The surface that the binder covers on this target, a DUF771 domain-containing protein from Jeotgalicoccus, spans a helical stretch and the loop that follows it. The binder is a nanobody of 114 residues. All structures and outcomes here are computed predictions, untested by experiment.

Target sequence: MSGDLSLSLHAERMFVIMSSRGDLMKQFLEVKIEVPDTHVIITKEVYEQLQSQDFTGQYYYMKDLIRLTGRSRTWLNQNFLNQPDILKRIEPFTMFPKGKGSDWIFKATGLREYLENEFLEVLKSS

Starting nanobody: DVQLQESGGGLVQAGGSLRLSCAASGSVSSFHMMGWWRQAPGKEREFVARIIGGSITDLADSVKGRFTISIDSAENTLALQMNRLKPEDTAVYYCFAHRSDWYWGQGTQVTVSS

A model of the two together, with the target as the first chain:
Amino acid sequence: MSGDLSLSLHAERMFVIMSSRGDLMKQFLEVKIEVPDTHVIITKEVYEQLQSQDFTGQYYYMKDLIRLTGRSRTWLNQNFLNQPDILKRIEPFTMFPKGKGSDWIFKATGLREYLENEFLEVLKSS
Amino acid sequence: DVQLQESGGGLVQAGGSLRLSCAASGSVSSFHMMGWWRQAPGKEREFVARIIGGSITDLADSVKGRFTISIDSAENTLALQMNRLKPEDTAVYYCFAHRSDWYWGQGTQVTVSS
């Protein structure tokens, strides 16, 4: 029998860890520890999820591309979004404007991956 | 397949105007974008102008205010109106269109004499 060990902020219950042989009792000391206002306690799963920064199902527009690259709309149109090789590369996650009032649309996961891994080469070539 | 054919090039004096046209073998509305690039002798190709979704236009800084790009739906053509032409505008002008792949015309010569 494996014991289930848990931490308690109050001494509301005591757990006895029993071996599979059932022969030992242990005493436990419960300690109240204040979590500072600058800190939180989260599960490992939540921590790993935050580290991944999952953008699944989100879409970006030209304004987001400007914000993410720090480049003007004019620069992006002239040096990035008018280059045939680049447009072919980004096409799988990009929707071109379809008419008056329409904007560029980028799937966020694809755009962020591209910007992280490949956009520096665009800057070096411009 | 898609075929693009430029027309309207020629010789013009500085300060003059020309209108280039690009006919497509399919509907011009089927393309995500269309536009013009140019190449002068001994130089790399240079972006001139494009139209996206039939209405959103971008022009190179060197031609802004002098050139206008448009779609003529009735003629099923892309047009480039070139005004106040300068000798440095002398080049072969290529029409391009993009859908699932890139398509290029054969080019039309524009020569601007001083």
């Amino acid at each position: 029998m494996s014991g289930d060990l848990s931490l308690s902020l109050h001494a509301e219950r005591m757990f006895v860890i029993m071996s599979s042989r059932g022969d030992l009792m242990k005493q436990f000391l419960e300690v109240k520890i204040e979590v500072p206002d600058t800190h939180v306690i989260i599960t490992k799963e939540v921590y790993e999820q935050l580290q991944s920064q999952d953008f699944t199902g989100q879409y970006y527009y030209m304004k987001d591309l400007i914000r993410l690259t720090g480049r003007s709309r004019t620069w992006l149109n002239q040096n990035f979004l008018n280059q045939p090789d680049i447009l072919k590369r980004i096409e799988p996650f990009t929707m071109f404007p379809k008419g008056k009032g329409s904007d560029w649309i980028f799937k966020a996961t694809g755009l962020r991956e591209y910007l992280e891994n490949e956009f520096l080469e665009v800057l070096k070539s411009s | 397949d898609v075929q693009l054919q430029e027309s309207g090039g020629g010789l013009v004096q500085a300060g003059g105007s020309l209108r280039l046209s690009c006919a497509a073998s399919g509907s011009v509305s089927s393309f995500h974008m269309m536009g013009w690039w140019r190449q002068a002798p001994g130089k790399e190709r240079e972006f001139v102008a494009r139209i996206i979704g039939g209405s959103i236009t971008d022009l190179a800084d060197s031609v802004k205010g002098r050139f206008t790009i448009s779609i003529d739906s009735a003629e099923n053509t892309l047009a480039l109106q070139m005004n106040r032409l300068k000798p440095e505008d002398t080049a072969v002008y290529y029409c391009f269109a993009h859908r699932s792949d890139w398509y290029w015309g054969q080019g039309t010569q524009v020569t601007v004499s001083s």

Residues are numbered sequentially along each chain, not by an antibody scheme, and substitutions always refer to the binder. The starting design, which cannot be placed on the target with confidence, serves as the first running best.

## Variant 1: R50M and L59V

With R50M and L59V, both in CDR2, computed binding goes down. One removes a positive charge and the other shortens a hydrophobic side chain, but neither design has a reliable pose to explain the result.

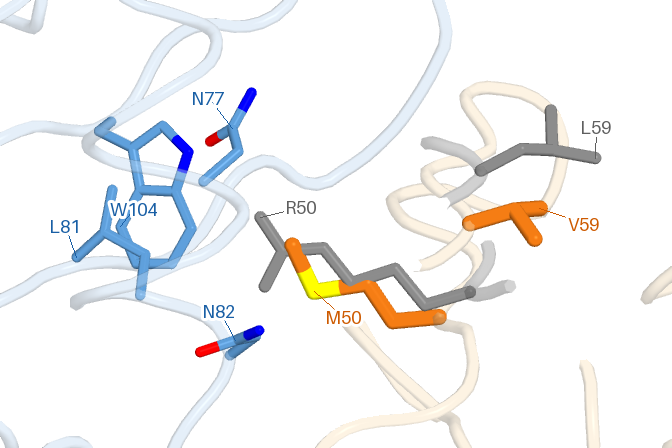
R50M and L59V near target N77, L81, N82 and W104, with old side chains in gray, new ones in orange and target residues in blue. In every panel, a dashed line is a polar contact in that particular model; only those that persist from model to model count as bonds in the text.

## Variant 2: G53P

G53P in CDR2 ranks lower than the start. Proline restricts a backbone that glycine leaves flexible, though with the placement still uncertain, the cause is unknown.

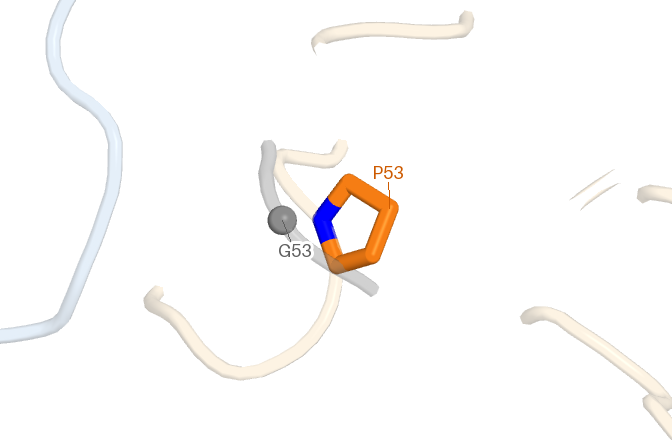
G53P, with the old binder laid onto the new pose and no target residue close enough to draw.

## Variant 3: R50Y

Predicted affinity decreases with R50Y. An aromatic ring replaces the flexible, charged side chain, and again there are no dependable contacts to interpret.

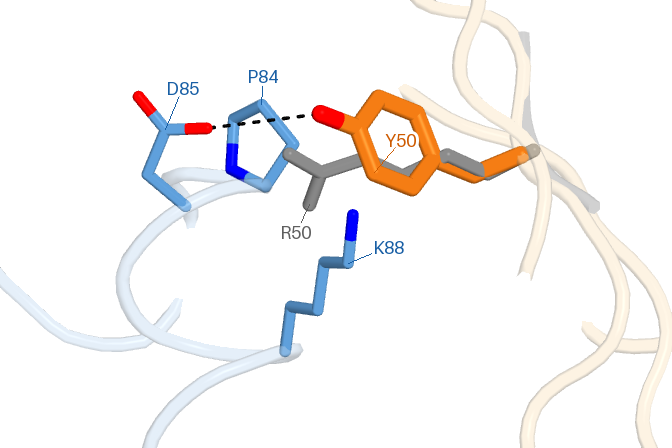
R50Y near target P84, D85 and K88, with the old binder laid onto the new pose.

## Variant 4: L59D and W102A

Combining L59D in CDR2 with W102A in CDR3 gives a variant predicted to bind more tightly. A pose now emerges, yet neither new residue touches the target consistently. Removing two hydrophobic side chains may act indirectly, and their effects cannot be separated here. Both substitutions enter the running best.

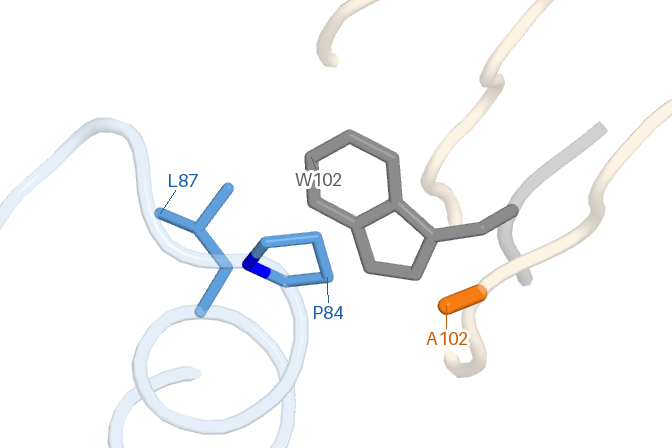
W102A near target P84 and L87.

## Variant 5: R50V

R50V ranks lower than the running best. The arginine hydrogen-bonds to target N77 and the backbone of L81, and rests against N82. Valine is short and has no side-chain hydrogen-bond donor, which probably explains why the pose becomes uncertain.

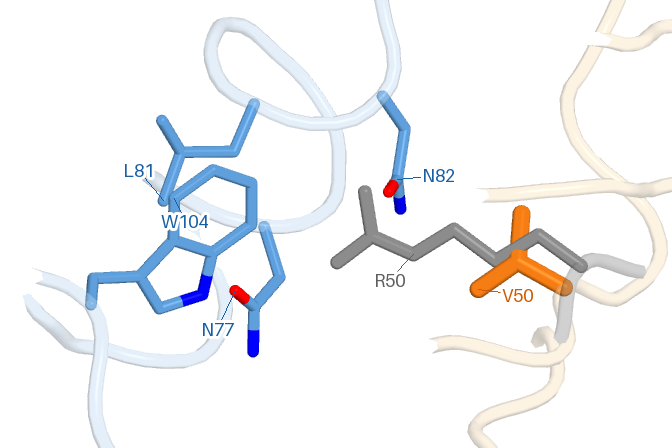
R50V near target N77, L81, N82 and W104.

## Variant 6: S55D

Computed binding goes up sharply with S55D in CDR2. Serine only grazes target G99 and K100, whereas aspartate settles against both and hydrogen-bonds to the K100 backbone. A carboxylate is a good acceptor, and its charge may also suit this lysine-bearing loop.

Elsewhere, binder F47 gains contact with target Q78, and binder I52 with target W104. Binder R50 trades its hydrogen bond to target L81 for one to N82, while binder H98 stops packing against target E91. S55D is carried forward.

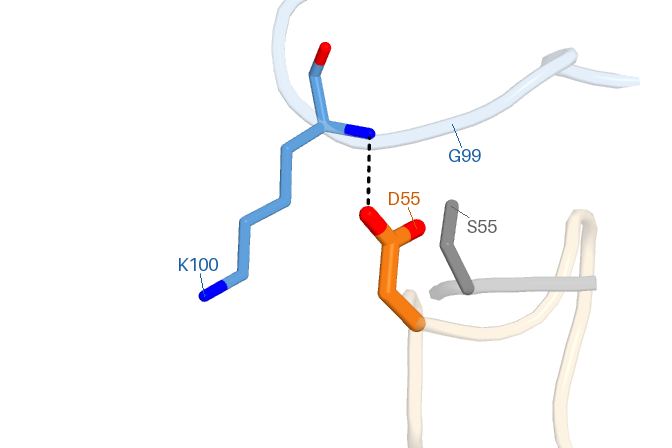
S55D beside target G99 and K100.

## Variant 7: I52E

The CDR2 substitution I52E is predicted to bind much more weakly. Isoleucine lies against the rings of target P97 and W104, and with glutamate the pose is no longer reliable. This nonpolar patch is probably a costly place to bury a charge.

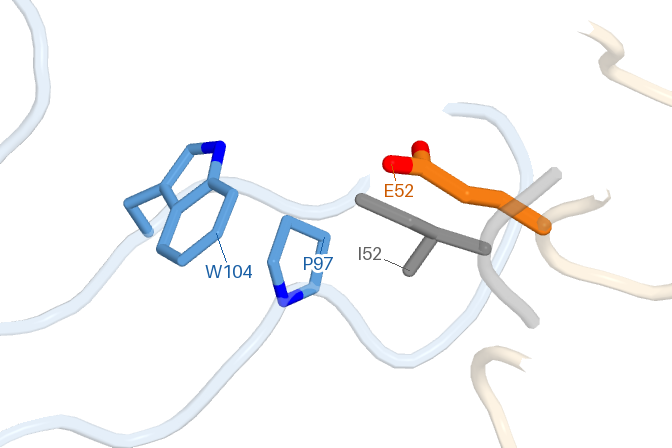
I52E beside target P97 and W104.

## Variant 8: D59L

Restoring the original leucine with D59L decreases predicted affinity. In the running best, D59 now hydrogen-bonds through its backbone to target Q78, which leucine merely brushes. Binder F47 and D58 also lose their contacts with Q78, and binder R50 shifts from its hydrogen bond with target N82 toward N77 and L81. Since leucine has the same backbone groups, aspartate presumably helps by positioning this segment.

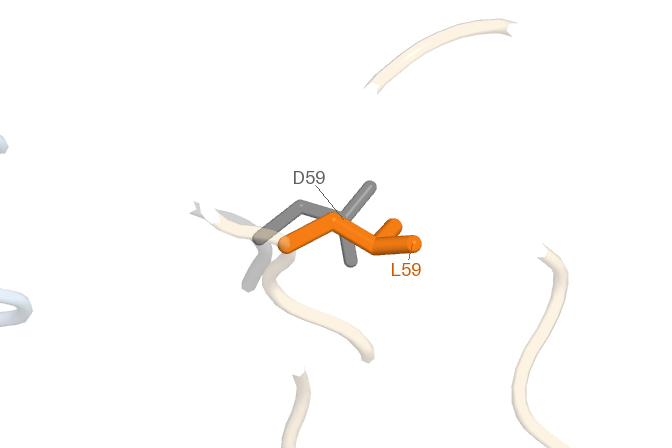
D59L, with no target residue close enough to draw.

## Variant 9: I52L

I52L leaves computed binding essentially unchanged. Leucine covers target P97 and W104 as isoleucine does, although binder I56 loses touch with P97. The patch seems to accept either aliphatic shape, and the running best keeps isoleucine.

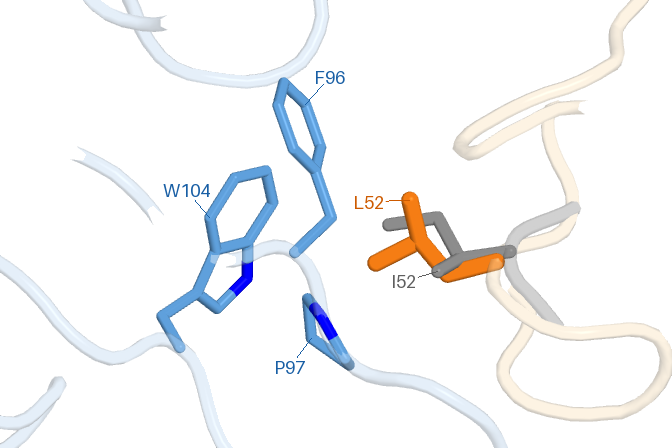
I52L near target F96, P97 and W104.

## Variant 10: H32Q and G53R

Together, H32Q in CDR1 and G53R in CDR2 rank far lower. Histidine had rested on target F96, with glycine just skimming target P97, K98 and G99, but the variant cannot be placed reliably. Losing the ring could be responsible, as could crowding a large cation against a positively charged loop.

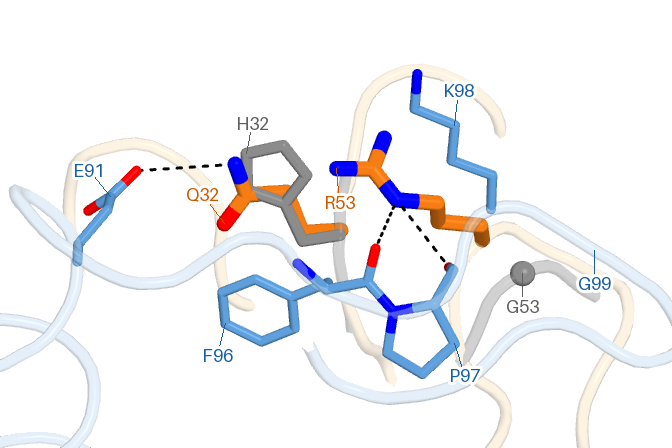
H32Q and G53R near target E91, F96, P97, K98 and G99.

## Variant 11: F96M

Predicted affinity is about the same with F96M in CDR3. The binder's phenylalanine sits against target P84, while methionine makes only glancing contact, and binder W37 loses touch with target Q83. These contacts appear to tolerate some loosening. Phenylalanine stays.

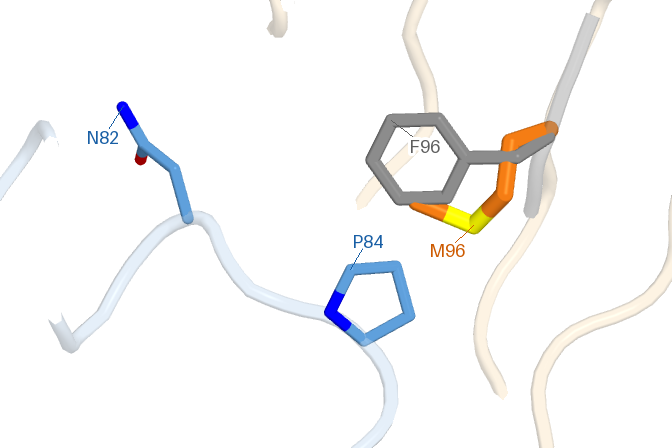
Binder F96M near target N82 and P84.

## Variant 12: H32N

With H32N, computed binding goes down steeply. Asparagine still touches target F96, as histidine does, so the contacts alone do not explain the drop. Histidine's ring may fit there in a way that a small amide cannot.

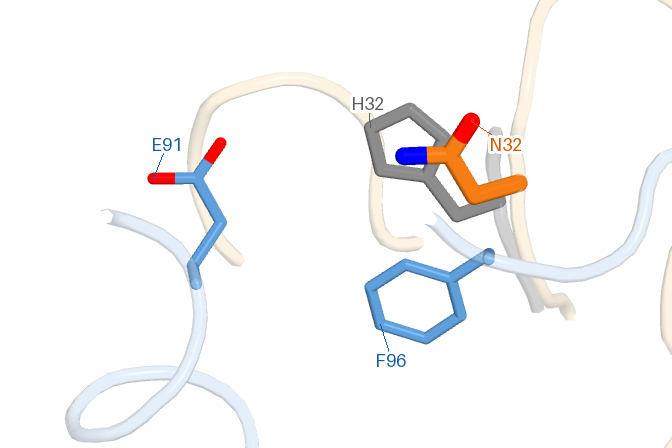
H32N near target E91 and F96.

## Variant 13: D55I and D101G

A variant carrying D55I in CDR2 and D101G in CDR3 is predicted to bind far more weakly. It removes both the aspartate that hydrogen-bonds to the target K100 backbone and the one that forms a salt bridge with target K88. The pose becomes uncertain, and either loss could account for that.

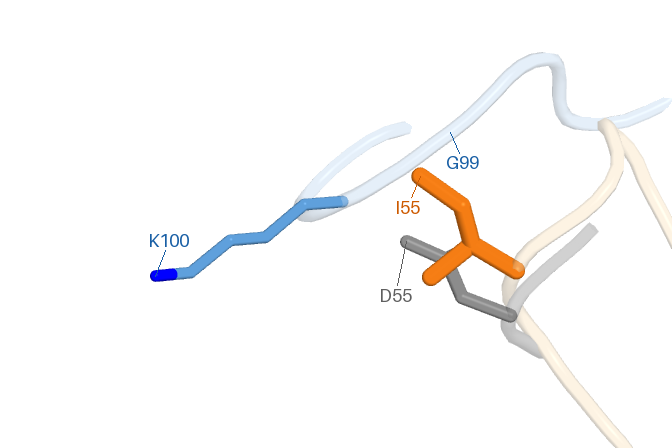
D55I beside target G99 and K100.

## Variant 14: H32F

H32F ranks much lower. Phenylalanine might seem a natural partner for target F96, yet histidine's contact gives way to an unreliable pose. Since both an amide and a larger nonpolar ring fare poorly, the site may need histidine's particular combination of shape and polarity.

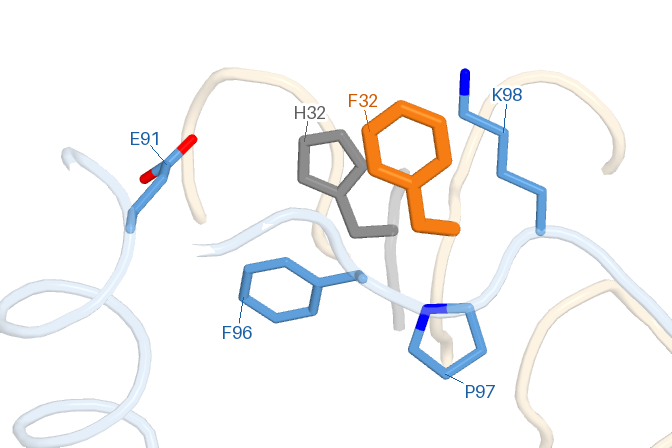
H32F near target E91, F96, P97 and K98.

## Variant 15: I52F and R99K

Predicted affinity decreases greatly when I52F is paired with R99K in CDR3. Isoleucine had covered target P97 and W104, while arginine only grazed target E91, and now no dependable pose remains. Phenylalanine may be too bulky for its patch, but the lysine could also contribute.

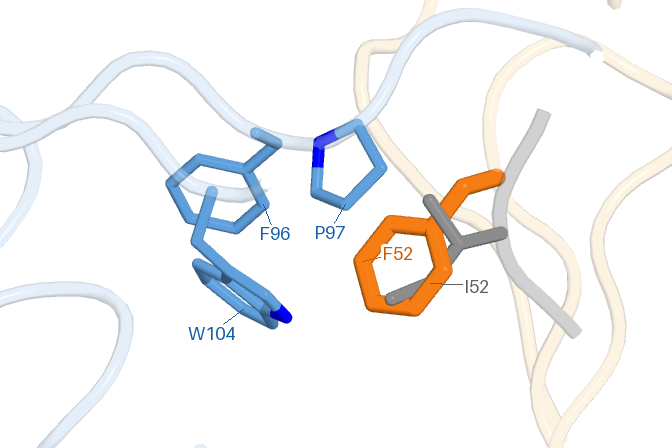
I52F near target F96, P97 and W104.

## Variant 16: H98F

Computed binding goes up with H98F in CDR3. Histidine contacts target L87 and F96 and hydrogen-bonds to E91. Phenylalanine gives up that bond but lies against all three residues, plus K88. Broader nonpolar contact, plausibly including the carbon stems of the lysine and glutamate, appears to outweigh the lost bond. H98F joins the running best.

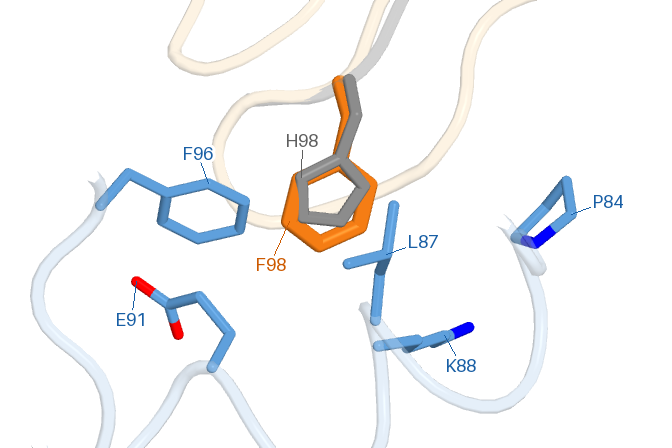
H98F near target P84, L87, K88, E91 and F96.

## Variant 17: R50Y and D55L

The pair R50Y and D55L ranks far lower. Tyrosine touches target N77 and N82 and keeps arginine's hydrogen bond to N77, but not the one to N82. Leucine stays against target G99 and K100 without aspartate's bond to the backbone.

Binder D58 also loses its hydrogen bonds to target Q78 and N82, and binder I56 leaves target K100, although binder W37 gains contact with N82. The thinner polar network probably explains the drop, which cannot be assigned to either substitution alone.

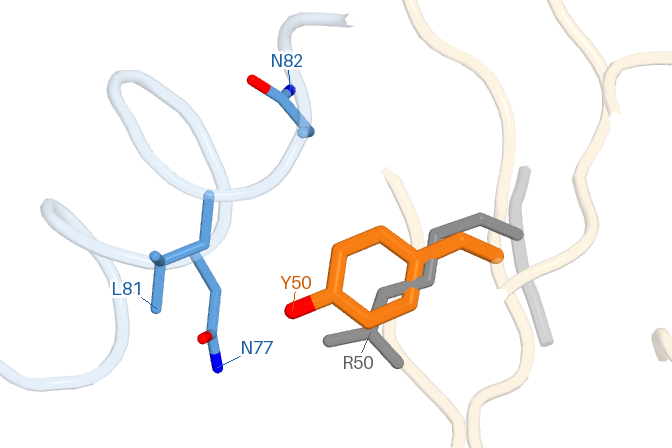
R50Y near target N77, L81 and N82.

## Variant 18: D55S and F96R

With D55S and F96R, the binder is predicted to bind much more weakly. Serine keeps the hydrogen bond to the target K100 backbone but loses the packing against G99 and K100. Arginine still touches target P84 and forms a salt bridge with D85, but gives up the contact with L87 that phenylalanine now makes.

Binder F47 and D58 lose their contacts with target Q78, and binder I56 leaves K100, while binder M33 and D58 gain contact with target N82 and N77, respectively. The new contacts seem not to repay the losses. Serine's earlier showing suggests that D55S contributes, though its share is unknown.

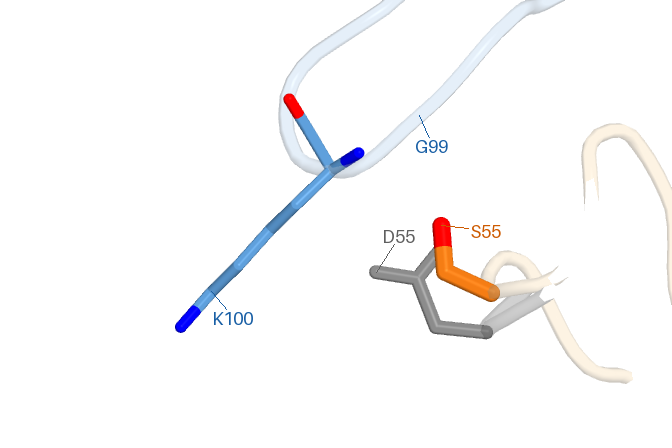
D55S beside target G99 and K100.

## The overall best

Variant 16 is the overall best, carrying S55D, L59D, H98F and W102A. It ranks far higher than the start, and its interface is predicted with confidence.

Final nanobody: DVQLQESGGGLVQAGGSLRLSCAASGSVSSFHMMGWWRQAPGKEREFVARIIGGDITDDADSVKGRFTISIDSAENTLALQMNRLKPEDTAVYYCFAFRSDAYWGQGTQVTVSS

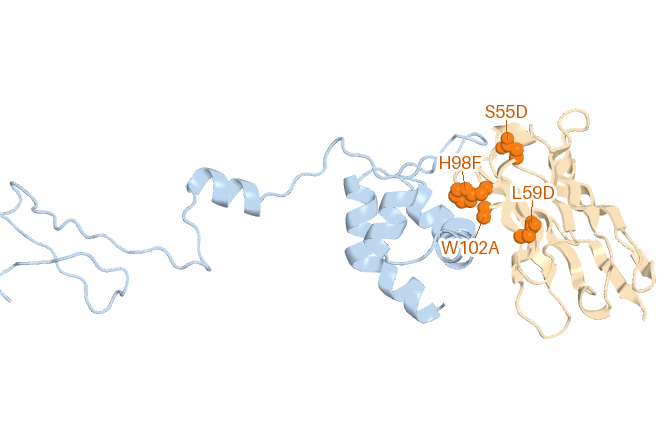
The final complex, with the target in pale blue, the binder in pale orange and side chains that differ from the start as orange spheres.

## What the target wants

The predictions favor a polar network along target N77, Q78 and N82, supplied by binder R50, D58 and the backbone of D59, with framework F47 alongside. At target G99 and K100, they favor aspartate at binder position 55, supported by I56.

Between these sites, the favored contacts are largely nonpolar. Binder position 52 suits isoleucine or leucine against target P97 and W104, and position 98 suits phenylalanine against target L87, K88, E91 and F96. Binder M33, W37, F96 and W104 together cover target Q83, P84, L87 and W104, with methionine tolerated at binder position 96. Histidine is preferred at binder position 32, beside target F96, and binder D101 pairs with target K88, although it is never changed alone.

The predictions argue against replacing binder R50 or H32, putting a negative charge at position 52, or returning to serine at 55 or leucine at 59. Hydrophobic residues at 55, phenylalanine at 52 and arginine at 53 or 96 also look unfavorable, with less certainty because each appears only alongside another substitution.